Design review of a minibinder against SoxX

The target was SoxX from Pseudomonadota, a c-type cytochrome involved in bacterial sulfur oxidation. Its site consisted mostly of loops, with hydrophobic side chains among charged and polar groups.

Target sequence: MKFPCLSYSLSCGEIPVRKPVKKPLSGELSGNSEEGRNIAFTKTRGNCLACHRMKGGTQPGSRGPDLTSYGNLGRSDAETFALVYDMRWRSPDTLMPPMGTNEILTEQEIRDVVAFLQSSK

Starting minibinder, 65 residues: GPSEEELYRRYVTAMRKWNNGAISAEEAVEIFRELARLSKDPRLAEAALAWALIFYRVLQRRAAQ

A model of the two together, with the target as the first chain:
């Protein structure tokens, strides 16, 4: 296994560019809203409160959009899933990490977060 | 040392590079750990440390493959 070059002061030869992904939602959402809430509020999992106000979230940041009433927006599960999976296809300069594409969350964990967002009214 | 404004600029730059694959998980861990150590703003420091831990877990998962 070849490890990438790592250092504040060092350059690596070639740094991969990962292209935006619009991930399709296959089948029914099948997300668990309570688990999605736990993921979103856990700093070492979703860390969503670092930037988002969310329903029931304590001490949120505000640099990202307020998601407290997300379920009232009328967005589909498929669109919401794709946005959490990789916001870059919608907003190329986003500071929101591609939670799916960059492997921060699994597909099922993202389905759970989507269920939480859709239930947040 | 660097100002809180400069530390935030480093945070933004590093996050954009991570998002686009321009830095490795190892490099991201080091950058965000350093930001957490240097910042006197608890919100930035806590966010940076959380991201460093997340990126470390990504590194660990990739190494296990």
């Amino acid at each position: 296994m070849k490890f990438p070059c790592l250092s504040y002061s060092l350059s690596c030869g070639e740094i991969p560019v990962r292209k935006p992904v619009k991930k399709p939602l296959s089948g029914e959402l099948s997300g668990n809203s309570e688990e999605g809430r736990n993921i979103a509020f856990t700093k070492t999992r979703g860390n969503c409160l670092a930037c988002h106000r969310m329903k029931g979230g304590t001490q949120p940041g505000s640099r990202g959009p307020d998601l407290t009433s997300y379920g009232n927006l009328g967005r589909s599960d498929a669109e919401t899933f794709a946005l959490v999976y990789d916001m870059r296809w919608r907003s190329p300069d986003t500071l929101m990490p591609p939670m799916g594409t960059n492997e921060i969350l699994t597909e099922q964990e993202i389905r759970d977060v989507v269920a939480f967002l859709q239930s947040s009214k | 040392g660097p100002s809180e404004e400069e530390l935030y600029r480093r945070y933004v730059t590093a996050m954009r590079k991570w998002n686009n694959g321009a830095i490795s998980a190892e490099e991201a861990v080091e950058i965000f750990r350093e930001l957490a150590r240097l910042s006197k703003d608890p919100r930035l420091a806590e966010a940076a440390l959380a991201w460093a831990l997340i990126f470390y877990r990504v590194l660990q998962r990739r190494a296990a493959q």

Binder helix 1 lay against the target's T94 to P98 stretch, while helix 3 met target K43, T44, N47, E103 and I104. All structures and binding effects described here were predicted by a model, and none was measured in an experiment.

Step 1. The starting design, as the first running best, received A63V in helix 3, where the alanine had no lasting contact with the target. Predicted binding was essentially unchanged, and the mutation was set aside. The pose moved, but valine did not engage the target either, which probably explains the indifference.

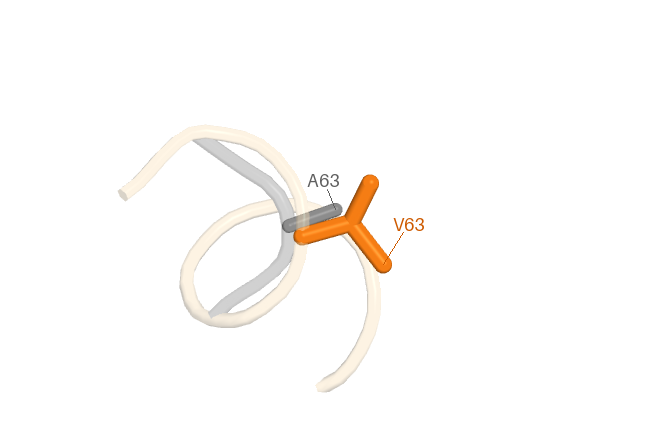
A63V, with the old binder laid onto the new pose and no target residue near enough to draw; close-ups show old side chains in gray, new ones in orange and target residues in blue. Dashes in these pictures mark polar contacts in a single prediction; the discussion ignores those that don't recur across predictions.

Step 2. I54F replaced a helix 3 isoleucine nestled among target K43, T44, N47 and I104. The variant was a far poorer predicted binder than the running best. It could not be placed reliably on the target, perhaps because a rigid ring was too large for the space isoleucine filled.

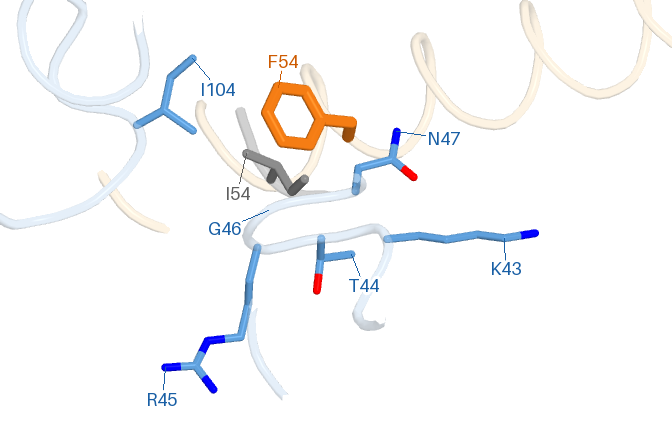
I54F with target K43, T44, N47 and I104.

Step 3. W18H and S24F were made together. W18 in helix 1 rested against target N102 and hydrogen-bonded to it through its own backbone, while loop residue S24 had no regular partner. The pair was expected to hurt binding. No dependable pose emerged, so the cost could not be divided between shrinking the tryptophan and adding a bulky group to the loop.

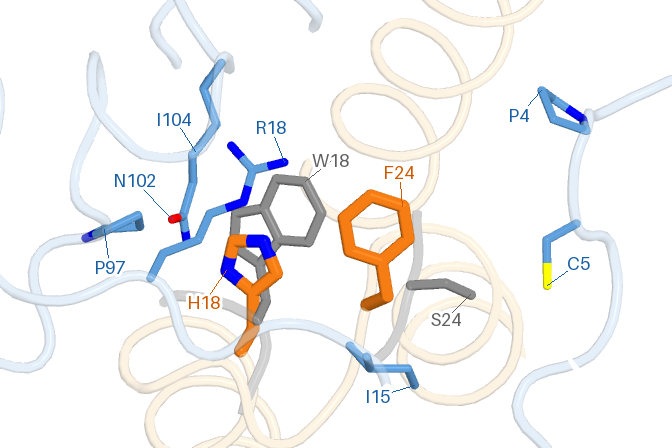
W18H and S24F with target residues including I15, R18, P97 and N102.

Step 4. N19W in helix 1 was paired with A47V in helix 3. Binder N19 had hydrogen-bonded to the backbone of target T94, bonded through its own backbone to R88, and leaned on P98, whereas binder A47 had no stable contact. The result was a poorer predicted binder with an uncertain pose. Losing asparagine's compact polar group was a plausible cause, though the valine may have contributed.

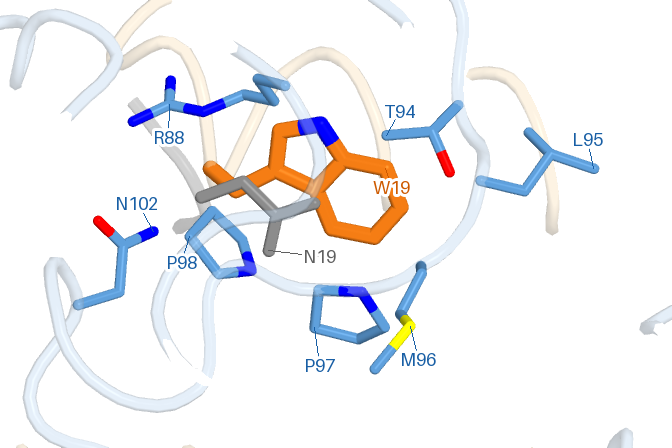
N19W with target R88, T94 to P98, and N102.

Step 5. W51F changed a helix 3 tryptophan that lay against target P97. This gave a better predicted binder, which became the running best. Phenylalanine kept the proline contact, and in the shifted pose binder R16 and N19 gained hydrogen bonds to the backbones of target D93 and M96, respectively. The smaller ring may have let helix 1 settle more favorably against that loop.

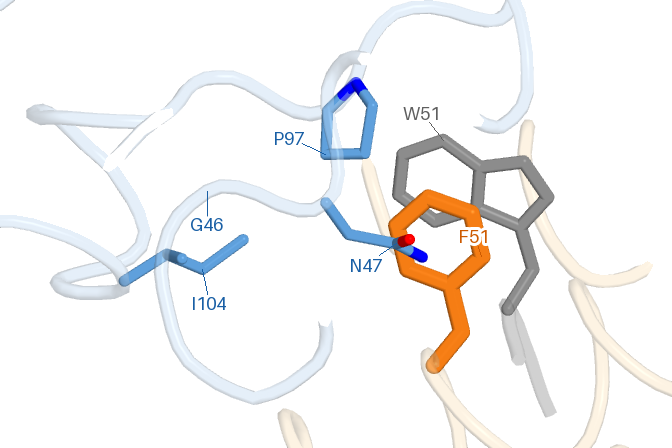
W51F with target G46, N47, P97 and I104.

Step 6. W18F altered the tryptophan beside target N102, and A22V altered a loop alanine that grazed target P4. Together they were expected to hurt. F18 retained both kinds of contact with N102, and V22 brushed target E14, I15 and V17. However, the pose moved, binder N19 lost its bond to target M96, binder A50 left target K43, and binder R57 approached the similarly charged target R45. These indirect changes may explain the decline, but could not be assigned to either mutation.

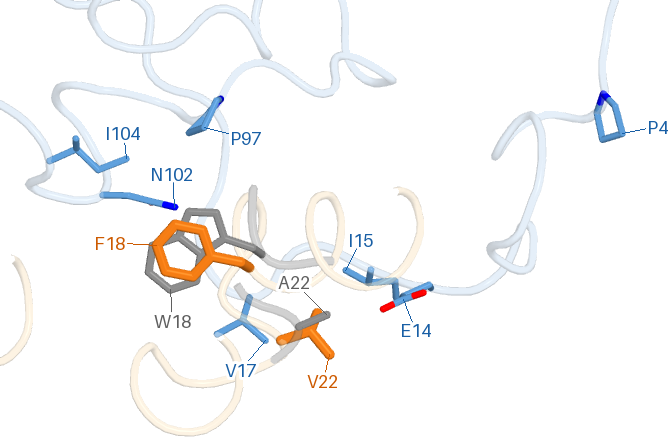
W18F and A22V with target residues including P4, E14, I15, V17 and N102.

Step 7. R10V, at a helix 1 position with no persistent contact, came with I54E, whose isoleucine now sat against target T44 and I104. The variant was a poorer predicted binder. E54 only skimmed target G46, N47, M99 and I104. The binder shifted, with V10 meeting target F3 and other residues reaching F3 and L6, while both hydrogen bonds gained in step 5 disappeared. Putting a charge in place of hydrophobic packing at position 54 was a likely cost, although it was not tested alone.

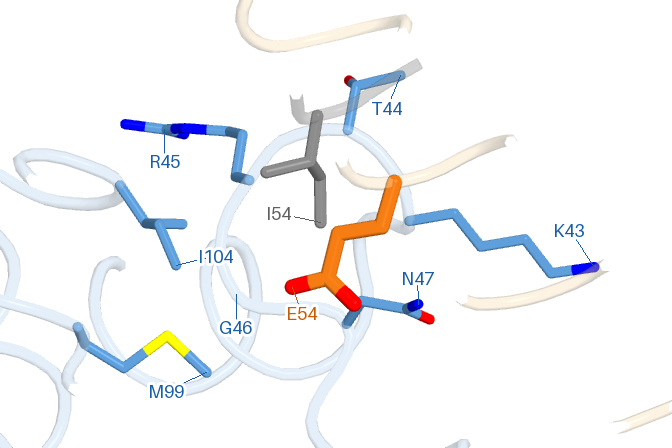
I54E with target K43 to N47, M99 and I104.

Step 8. W18F was made by itself, again replacing the ring that lay on target N102. It was expected to hurt binding. The backbone hydrogen bond survived, but the packing against N102 did not. With steps 3 and 6, this suggested that smaller aromatic rings cover this surface less well than tryptophan.

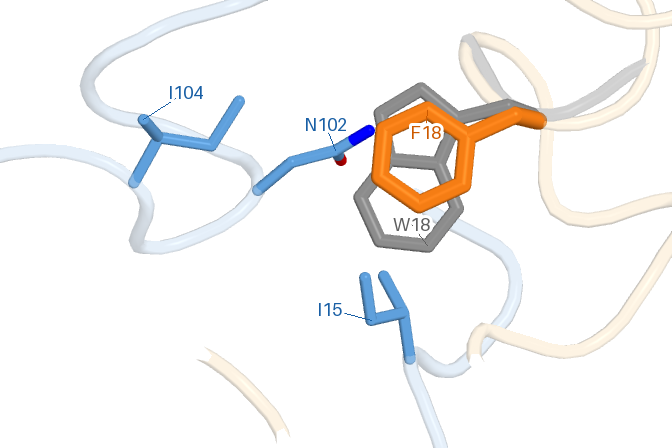
W18F with target I15, N102 and I104, the old binder laid onto the new pose.

Step 9. M15W and R16W changed neighbors in helix 1. Both had touched target L95, with M15 also reaching P97 and R16 bonding to the backbone of D93. This was a much poorer predicted binder, and its position on the target was unresolved. Two large rings may have crowded the loop, though their separate effects remained unknown.

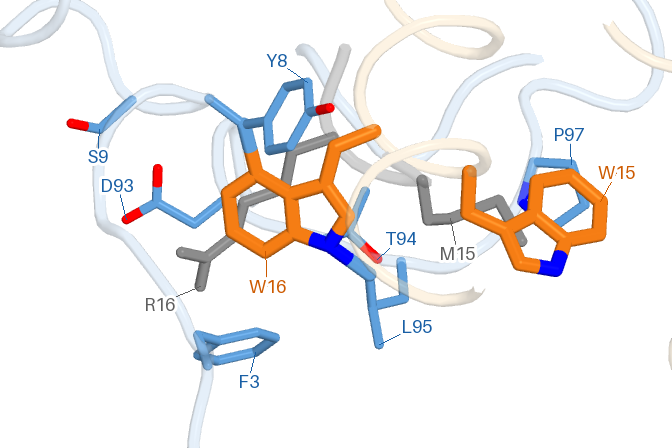
M15W and R16W with target residues including D93, T94, L95 and P97.

Step 10. G21F added a side chain to a loop glycine that had only glancing contact with target V17. The mutation was expected to hurt. Phenylalanine lay against target R18, T101 and N102, but binder N20 lost its backbone-to-backbone bond with R18, and binder R16 lost its bond to target D93. The added packing apparently did not repay those losses.

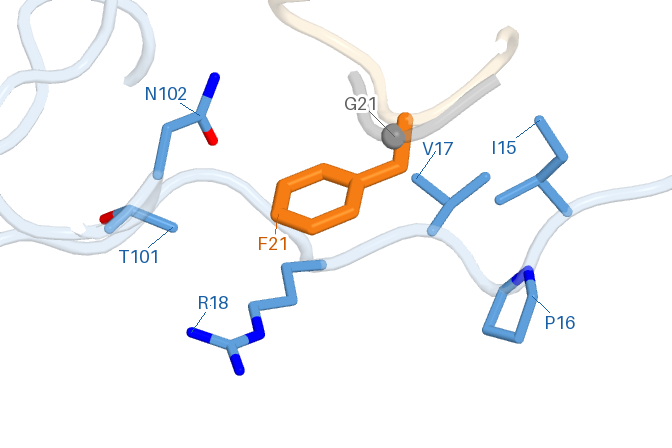
G21F with target I15 to R18, T101 and N102.

Step 11. N19A trimmed the asparagine that bonded to the backbones of target T94 and M96, touched P98, and bonded through its own backbone to R88. The variant was a far poorer predicted binder, with no trustworthy pose. This single mutation showed the importance of the side chain, probably because its amide anchored the target loop as a methyl group could not.

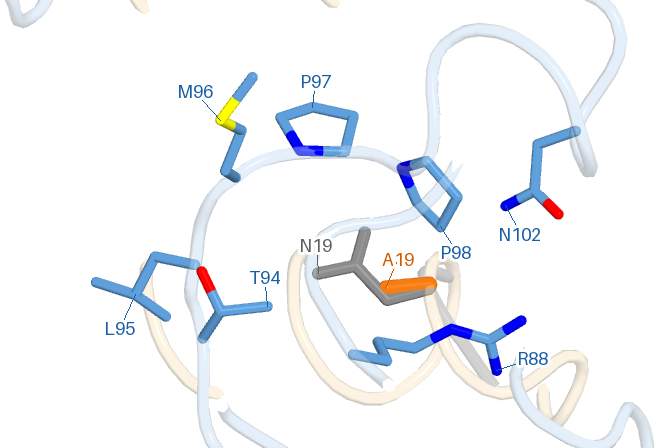
N19A laid onto the earlier design's pose, with target R88, T94 to P98, and N102.

Step 12. R10W replaced the helix 1 arginine that had no consistent target partner. The variant was a comparable predicted binder, so the running best stood. W10 lightly touched target M1, F3 and L6. As the pose moved, binder T13 and I31 gained packing in that region, while binder N19 lost its bond to target M96 and binder A50 left target K43. Gains and losses may have canceled.

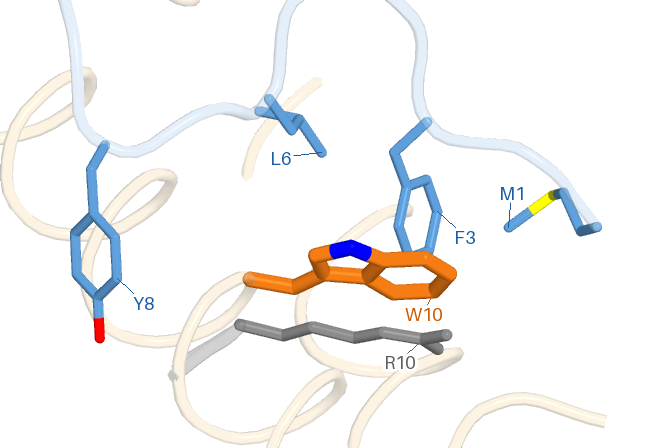
R10W with target M1, F3, L6 and Y8.

Step 13. L53E changed a helix 3 leucine resting on target T44. It was expected to help and was carried forward. Glutamate still lay against T44 in a shifted pose, so the contacts did not explain the gain. A negative charge might suit a target loop carrying K43 and R45, but no new salt bridge appeared.

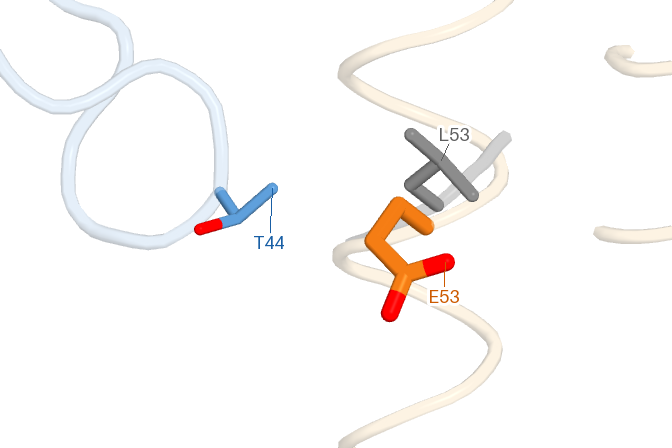
L53E with target T44.

Step 14. A50G removed a methyl group in binder helix 3 that pressed against target K43. This produced a better predicted binder and a new running best. Glycine made only faint contact with target K43 and N47. It may have given the loop more room, although the contacts offered no clear reason.

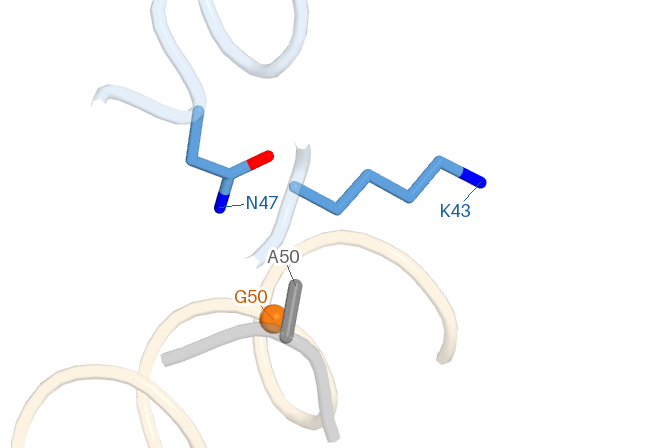
Binder A50G with target K43 and N47.

Step 15. Y8E and R57K were combined. Y8 in helix 1 had lain against target R63, and R57 in helix 3 had hydrogen-bonded to target T44. The pair was expected to help, and both were kept. E8 formed a salt bridge with R63, and K57 bonded to the backbone of T44. Binder Y11 also gained packing on R63, binder F51 reached target A50, and the backbone of binder A47 bonded to target N47. Charge pairing was an appealing explanation, but neither mutation was isolated.

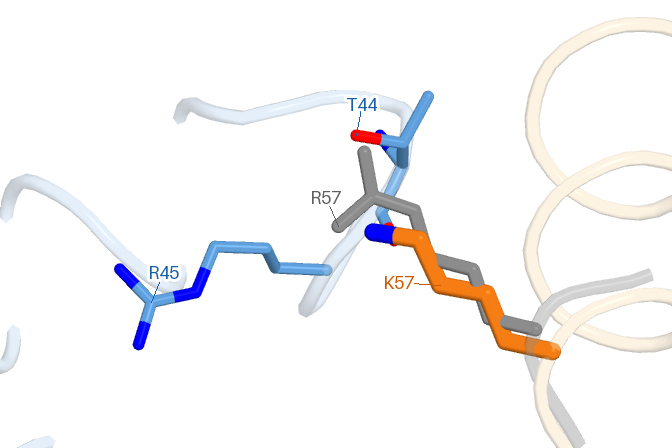
R57K with target T44 and R45.

Step 16. E27L changed a helix 2 residue with no sustained contact, and F51R replaced the ring seated against target N47, A50 and P97. The outcome was a far poorer predicted binder without a reliable pose. A long, charged side chain in that largely nonpolar spot was the likelier cause, though E27L could not be excluded.

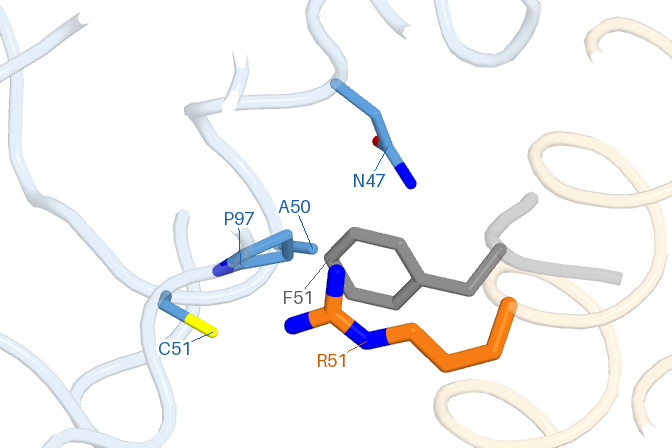
F51R with target N47, A50, C51 and P97.

The best design overall came from step 15 and carried Y8E, A50G, W51F, L53E and R57K. It was a far better predicted binder than the start, and its interface was modelled with confidence.

Final sequence: GPSEEELERRYVTAMRKWNNGAISAEEAVEIFRELARLSKDPRLAEAALGFAEIFYKVLQRRAAQ

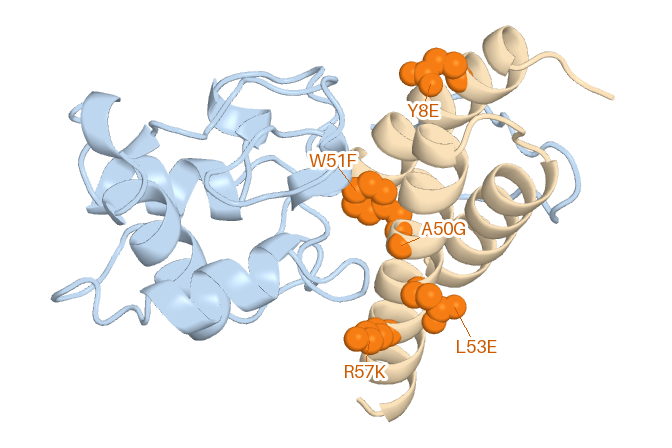
The final complex, with the target in pale blue, the binder in pale orange and side chains that differ from the start as orange spheres.

On binder helix 1, the predictions favored asparagine at 19 to bond with the backbones of target T94 and M96, and tryptophan at 18 against target N102. Binder V12, M15 and R16 covered target L95, with M15 also on P97 and R16 bonding to D93, while binder N20 held target R18 and R88. Glutamate at 8, facing target R63, was favored jointly with lysine at 57 on helix 3.

Elsewhere on helix 3, the predictions favored phenylalanine at 51 against target P97, isoleucine at 54 between target T44 and I104, glycine at 50, and glutamate at 53 beside target T44. They disfavored replacing binder N19, shrinking W18, or putting phenylalanine at 21 or 54. Paired mutations also cautioned against arginine at 51, glutamate at 54, and tryptophans at 15 and 16. Variants that gained packing near the target's N terminus while giving up hydrogen bonds at the main site showed no predicted benefit.